Designing a minibinder for human NEURL4

The surface to be covered on human Neuralized-like protein 4 (NEURL4) was made mostly of loops, with a few strand residues and a short piece of helix. It offered a mixture of aromatic, small polar and charged side chains.

The target sequence was: TLEFLENHGKNILLSNGNRTATRVASYNQGIVVINQPLVPQLLVQVRIDFLNRQWTSSLVLGVITCAPERLNFPASACALKRAAWLLRGRGVFHNGLKICEKFGPNLDTCPEGTILGLRLDSSGGLHLHVNGVDQGVAVPDVPQPCHALVDLYGQCEQVTIVNP

The starting design, a helical minibinder of 83 residues, was: SKEDLAKKLIELYKKALELVEKGASEEEIRKLLEEVVKIAEELGDEYLIDFAKLALEEFEDGDLDLLRYYIELALIYAEDLLE

Modelled complex:
Amino acid sequence: TLEFLENHGKNILLSNGNRTATRVASYNQGIVVINQPLVPQLLVQVRIDFLNRQWTSSLVLGVITCAPERLNFPASACALKRAAWLLRGRGVFHNGLKICEKFGPNLDTCPEGTILGLRLDSSGGLHLHVNGVDQGVAVPDVPQPCHALVDLYGQCEQVTIVNP
Amino acid sequence: SKEDLAKKLIELYKKALELVEKGASEEEIRKLLEEVVKIAEELGDEYLIDFAKLALEEFEDGDLDLLRYYIELALIYAEDLLE
């Protein structure tokens, strides 16, 4: 069963059998990681439950290849110093560097109710799904094993893992 | 202007790296990093604020490798904003 790991950002409260993550303070410290590594055929999906529009940026999605159980998380996913591939806004980032200027929809504008999905294809390509629609390959060759990561940043205050 | 503040922020970060490499006093480096936090807060960009505070925290913890890392991330981000 997919759940968020107990090791998470300091401002996160887990609920609903660890399938719901809520950022209960500030705008950051909201990193959560899915408890199982991505494998081909596994689609990890989260629904945006609650947004606070006072902030200008929103959630970050991505993957990390470090073992997540004992990782010390920085205040934001974009500050992870290695082994991370992230989708932020319309861009794709690896270890702080923008590697793709425009991919898929702008995550900063996704409304409440949007379902965002991540999966690996058989070649190790990372795909983004938006409301069930595959947006294509965001990252062509992600090392395995890797775990899906959500940073409840800025506007995004609550997400829930949902089944496909 | 926000552009002027961002340019000042970049200038201060570059000076901080120079001071660290030269082994300048902790007080001089701390004062400079505190000014960076103030400018980042005035700009109001959440990522600039995060990077500035992380840099100061790693400096206070004595982790100069992480200090350099966060400064370099902040420079990349700030320079991208000016483009």
């Amino acid at each position: 069963t997919l759940e968020f790991l107990e090791n998470h950002g300091k401002n996160i409260l887990l609920s609903n059998g660890n399938r719901t993550a809520t950022r209960v303070a500030s705008y950051n410290q909201g990193i959560v990681v899915i408890n199982q590594p991505l494998v081909p055929q596994l689609l990890v999906q989260v629904r945006i439950d609650f947004l606070n529009r006072q902030w200008t940026s929103s959630l970050v999605l991505g993957v990390i290849t470090c073992a997540p159980e004992r990782l010390n998380f920085p205040a934001s996913a974009c500050a992870l110093k290695r082994a991370a591939w992230l989708l932020r806004g319309r861009g794709v980032f690896h270890n702080g560097l923008k590697i793709c200027e425009k991919f898929g929809p702008n995550l900063d504008t996704c409304p409440e109710g949007t379902i965002l999905g991540l999966r690996l294809d058989s070649s190790g390509g990372l795909h983004l799904h938006v409301n069930g629609v595959d947006q294509g390959v965001a990252v062509p060759d992600v090392p395995q094993p890797c775990h899906a990561l959500v940073d409840l940043y800025g506007q995004c205050e609550q997400v829930t893992i949902v089944n496909p | 202007s926000k552009e002027d503040l961002a340019k000042k922020l970049i200038e201060l970060y570059k000076k901080a790296l120079e001071l660290v490499e030269k082994g300048a006093s902790e007080e001089e480096i701390r004062k400079l990093l505190e000014e960076v936090v103030k400018i980042a807060e005035e700009l109001g960009d959440e990522y600039l604020i995060d990077f500035a505070k992380l840099a100061l925290e790693e400096f206070e913890d004595g982790d100069l490798d992480l200090l350099r890392y966060y400064i370099e991330l902040a420079l990349i981000y700030a320079e991208d904003l000016l483009e």

Every effect described here rests on how a model rated a predicted interface, so structures and outcomes alike were computed, not measured. Each variant was built on the running best and compared with it, and all mutations were in the binder.

1. The first variant combined E46F, D50Y and F51D in helix 3 with Y69E in helix 4. The starting design had no reliable placement on the target, so the old residues had no assignable partners. Predicted binding was unchanged and just as poor. The variant found no clear placement either, and the start remained the running best.

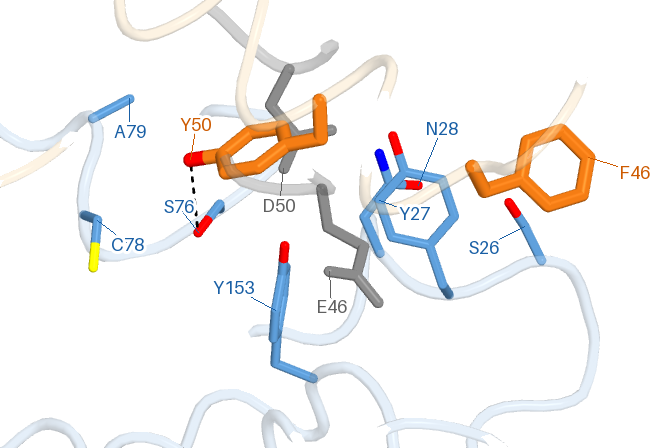
D50Y and E46F are shown with old side chains in gray, new ones in orange and target residues, including Y27, C78 and Y153, in blue. The close-ups each come from a single predicted structure, whose polar contacts are dashed; some don't hold up in repeat predictions, and the text doesn't count them.

2. Next came D61R in helix 3 and L66D, E72K, I76M and D80L in helix 4, again at positions without established contacts. Predicted binding was improved, and all five were carried forward. The binder now took a definite position: D66 formed a salt bridge with target K81, M76 lay against target F93, and L80 grazed target K98, while R61 and K72 had no consistent partner. The new charge pair may have helped to orient the binder, although no mutation was tested alone.

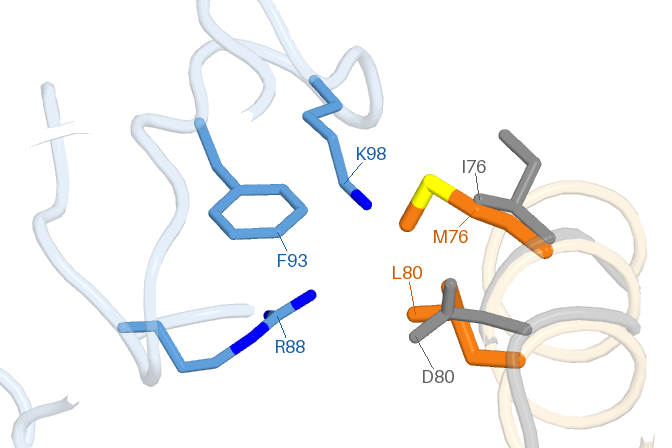
I76M and D80L appear near target R88, F93 and K98, with the old binder superimposed on the new pose.

3. E46D, Y47W and Y69W were tried together. Binder E46 had rested against target Y27, W55 and Y153, with hydrogen bonds to T56 and Y153. Binder Y47 had sat among target S57, C78, R88 and Y153, and binder Y69 against target K81 and G96. The set was predicted to be deleterious and was dropped. The binder lost its defined position, perhaps because a shorter acid or bulkier rings fitted these sites poorly.

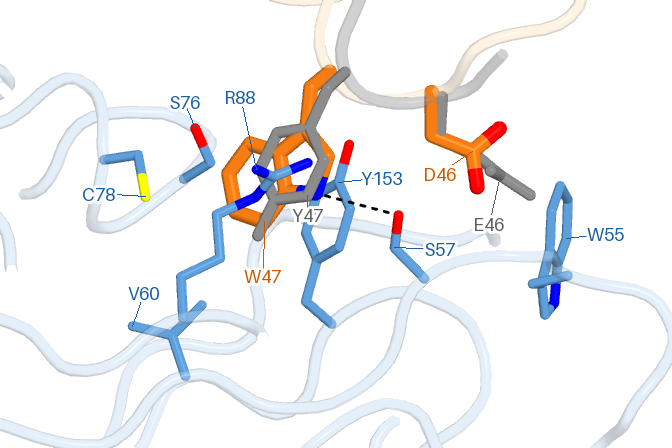
Y47W and E46D are drawn with target residues including W55, S57, R88 and Y153.

4. This variant carried D50L, L73Y and Y77K. Binder D50 had hydrogen-bonded to target Y27, N28 and Y153, while binder L73 and Y77 had touched target G96 and R88, respectively. Predicted binding was reduced, so the running best stood. No dependable placement emerged. A leucine side chain cannot replace aspartate's hydrogen bonds, which made D50L a plausible but unproven cause.

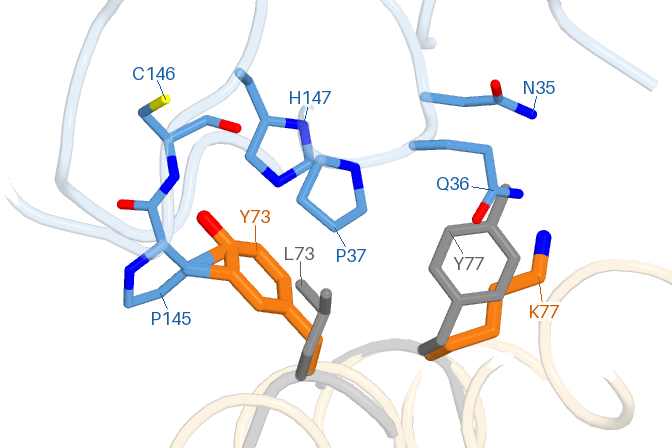
L73Y and Y77K are shown near target N35, Q36, P37 and H147, with the old binder overlaid on the new pose.

5. L73Y was then combined with M76E and L80E, all in helix 4. The old residues had, in that order, touched target G96, leaned on F93 and brushed K98. The combination was predicted to be beneficial and became the running best. Binder Y73 reached target C78 and F93 as well as G96, binder E76 only skimmed G96, and binder E80 formed a salt bridge with target K98. Elsewhere, binder E46 gained a hydrogen bond to the backbone of target S57, and binder Y77 left target R88. The charge pair or the broader ring contact could explain the gain, and tyrosine at 73 was evidently tolerated here.

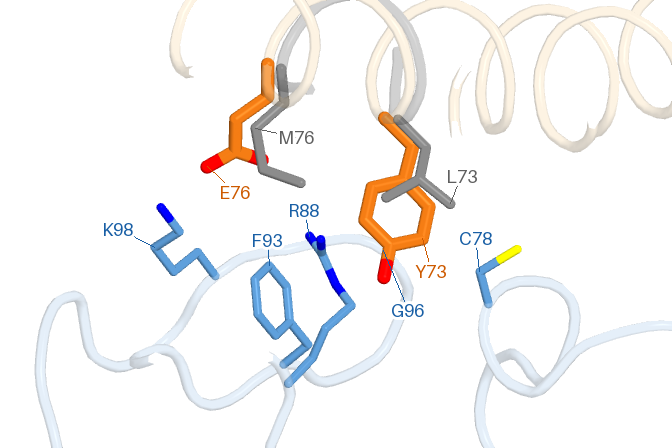
L73Y and M76E appear beside target C78, R88, F93, G96 and K98.

6. E46Q, F51V, D66K and Y69K followed. Binder E46 had lain against target Y27, W55 and Y153, and binder F51 against target C78. Binder D66 had paired with target K81, and binder Y69 had covered target K81, N95 and G96. Predicted binding was greatly reduced, and the variant was discarded. The binder could no longer be placed with confidence. Two lysines facing target K81 would be expected to repel it, though the helix 3 mutations may also have contributed.

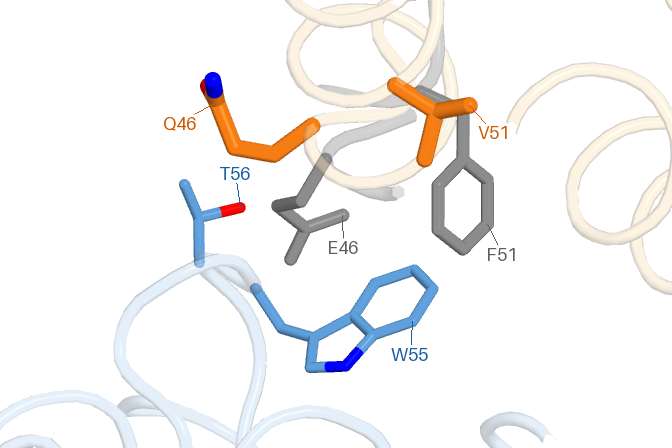
E46Q and F51V are drawn with target W55 and T56, the old binder superimposed on the new pose.

7. The next variant joined E46L, F51Y, L54I, Y73L and E76Q. Binder E46 had met the target's three aromatic rings and hydrogen-bonded to its backbone at T56 and S57. Binder F51 and L54 had rested on target C78 and A79, binder Y73 had spanned target C78, F93 and G96, and binder E76 had grazed G96. Predicted binding was greatly improved, and all five were kept.
Binder L46 lay against the same rings, with its backbone hydrogen-bonded to target T56 and Y153. Binder Y51 stayed on target C78 and added a hydrogen bond to target R88. Binder L73 retained only target G96, while binder I54 and Q76 made glancing contacts. Leucine probably suited the aromatic patch because it avoided burying a charge, and the tyrosine hydroxyl offered arginine a partner, but their contributions were not separated from the rest.

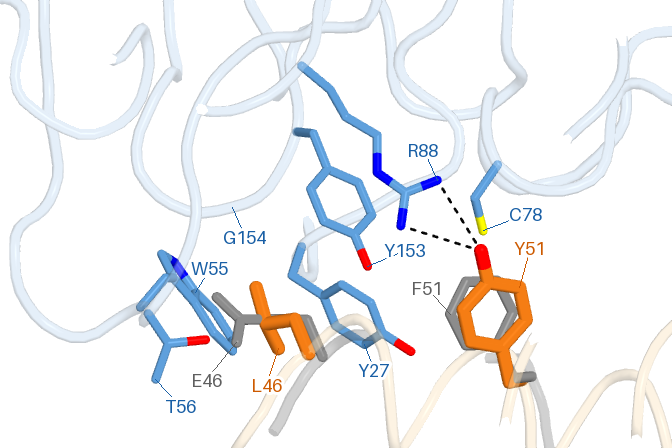
E46L and F51Y are shown among target residues including Y27, W55, C78, R88 and Y153.

8. Y47W was tested alone, replacing the tyrosine that sat among target S57, C78, R88 and Y153. It was predicted to be strongly deleterious, so tyrosine stayed. The tryptophan touched target V60 instead of S57, and although binder I54 settled onto target A79, binder L46 lost its backbone hydrogen bond to target T56. The larger ring probably shifted the neighboring backbone, which may also have mattered in variant 3.

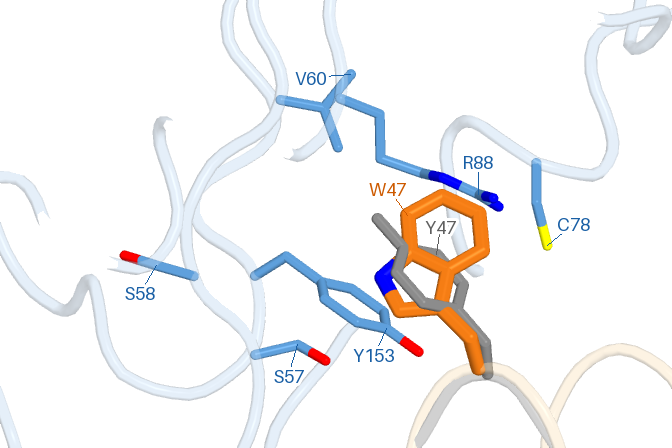
Y47W appears with target S57, V60, C78, R88 and Y153.

9. V20L, I54L and Q76M came next. Binder V20, in helix 1, had made no lasting target contact, and binder I54 and Q76 had only brushed target A79 and L97. Predicted binding was improved, giving a new running best. Binder L54 rested more fully on target A79, binder L20 and M76 had no regular partner, and binder Y70 lost a hydrogen bond to the backbone of A79. Leucine may have fitted better than the beta-branched isoleucine, and it generally favors helices, but it was not tested separately.

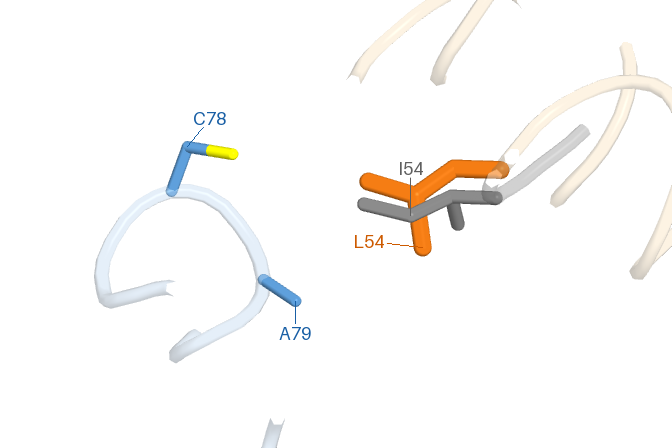
I54L is drawn beside target C78 and A79.

10. E42Q removed a charge from helix 2, where the glutamate had no persistent target contact. The mutation was predicted to be neutral and was not adopted. Glutamine found no partner either. Binder L54 lost its packing against target A79 without evident cost, a caution against crediting that contact too heavily.

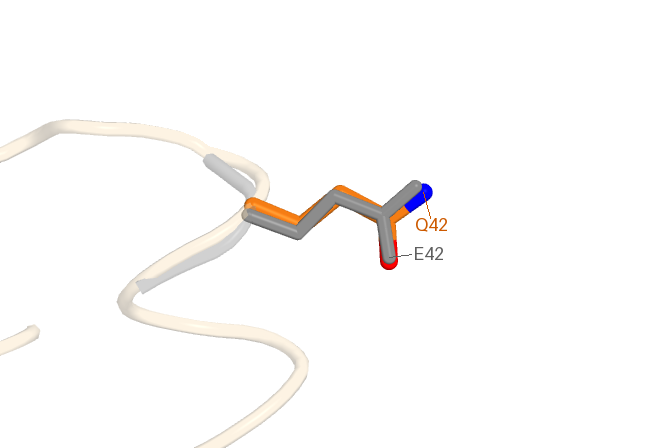
E42Q is shown with no target residue near enough to draw.

11. L20V and K72Q altered two positions, in helices 1 and 4, that had not consistently touched the target. Predicted binding was essentially unchanged, and the running best was retained. Neither new residue engaged the target. This suggested that V20L had contributed little in variant 9.

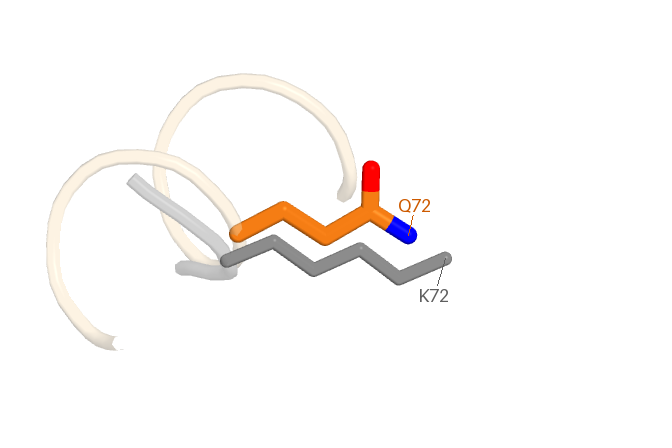
K72Q appears without any target residue in drawing range.

12. I49F replaced a helix 3 isoleucine that had just reached target Y27. It was predicted to be deleterious and was left behind. The phenylalanine did lie against Y27, and binder K53 gained a hydrogen bond to the same residue, while binder L54 came away from target A79. The ring may have nudged the helix, but the contacts did not clearly explain the result, since the same loss had been harmless in variant 10.

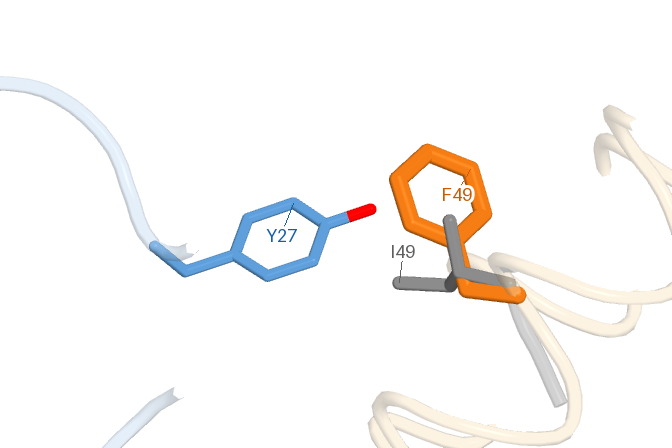
I49F is shown next to target Y27.

13. E42Q and L43S in helix 2 were combined with E79K in helix 4; none of the old residues had a stable target partner. Predicted binding was slightly reduced, and the set was not kept. The new residues also lacked partners, although binder Y70 gained contacts with target A79 and K81, so the interface offered no obvious explanation. Because E42Q alone had been neutral, an indirect effect of L43S or E79K seemed more likely.

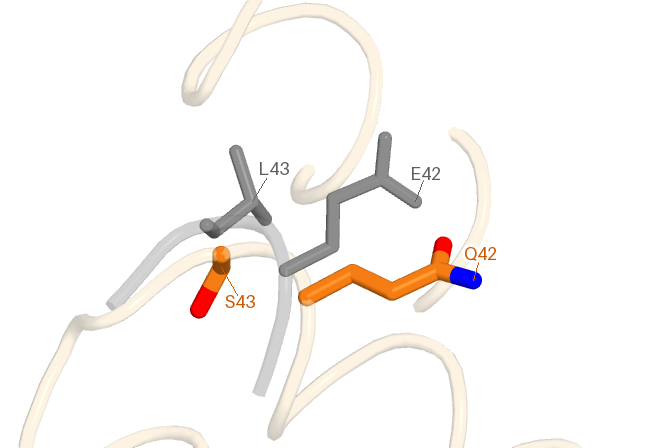
E42Q and L43S are drawn with no target residue close by.

14. E42K reversed the charge of the helix 2 glutamate, which had no regular contact with the target. Predicted binding was about the same, and the running best stood. The lysine likewise found no partner, although binder D50 gained a contact with target C78. Charge at position 42 appeared to matter little.

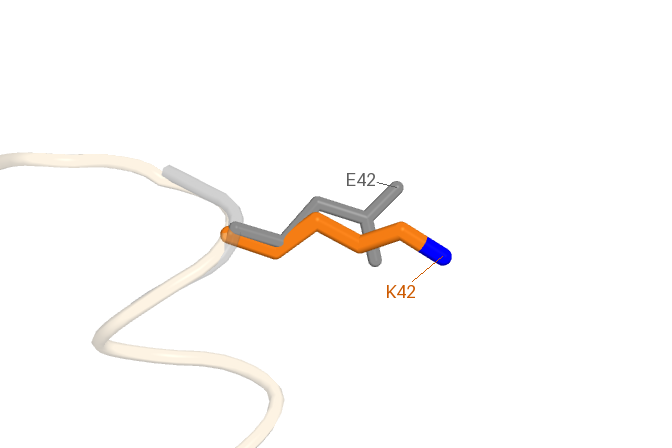
E42K is shown with no target residue close enough to include.

The best design overall was variant 9, which accumulated the changes of variants 2, 5, 7 and 9. Its modelled interface was confident, and its predicted binding was greatly improved over the start.

Its sequence was: SKEDLAKKLIELYKKALELLEKGASEEEIRKLLEEVVKIAEELGDLYLIDYAKLALEEFERGDLDDLRYYIKLALMYAEELLE

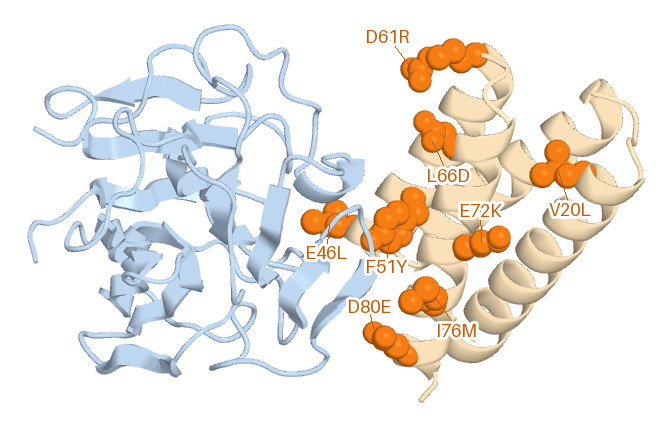
The whole final complex is shown with the target in pale blue, the binder in pale orange and side chains that differ from the start as orange spheres.

For this target, the predictions favored an interface carried by binder helices 3 and 4, though most positions were only varied in groups. On helix 3, they favored a hydrophobic leucine at 46 against target Y27, W55 and Y153, and tyrosines at 47 and 51, both lying on target C78 and hydrogen-bonding to target R88. An aspartate at 50 supplied hydrogen bonds to target Y27, S76 and Y153, and a leucine at 54 met target A79. On helix 4, they favored acids at 66 and 80 opposite target K81 and K98, and a tyrosine at 69 lying on K81 and bonding to the backbone of target N95. Position 73, over target G96, accepted tyrosine but held leucine in the best design.

The predictions argued most directly against extra bulk, as tryptophan at binder position 47 or phenylalanine at 49. With less certainty, they also argued against removing the polar side chain at 50 and against placing lysines opposite target K81.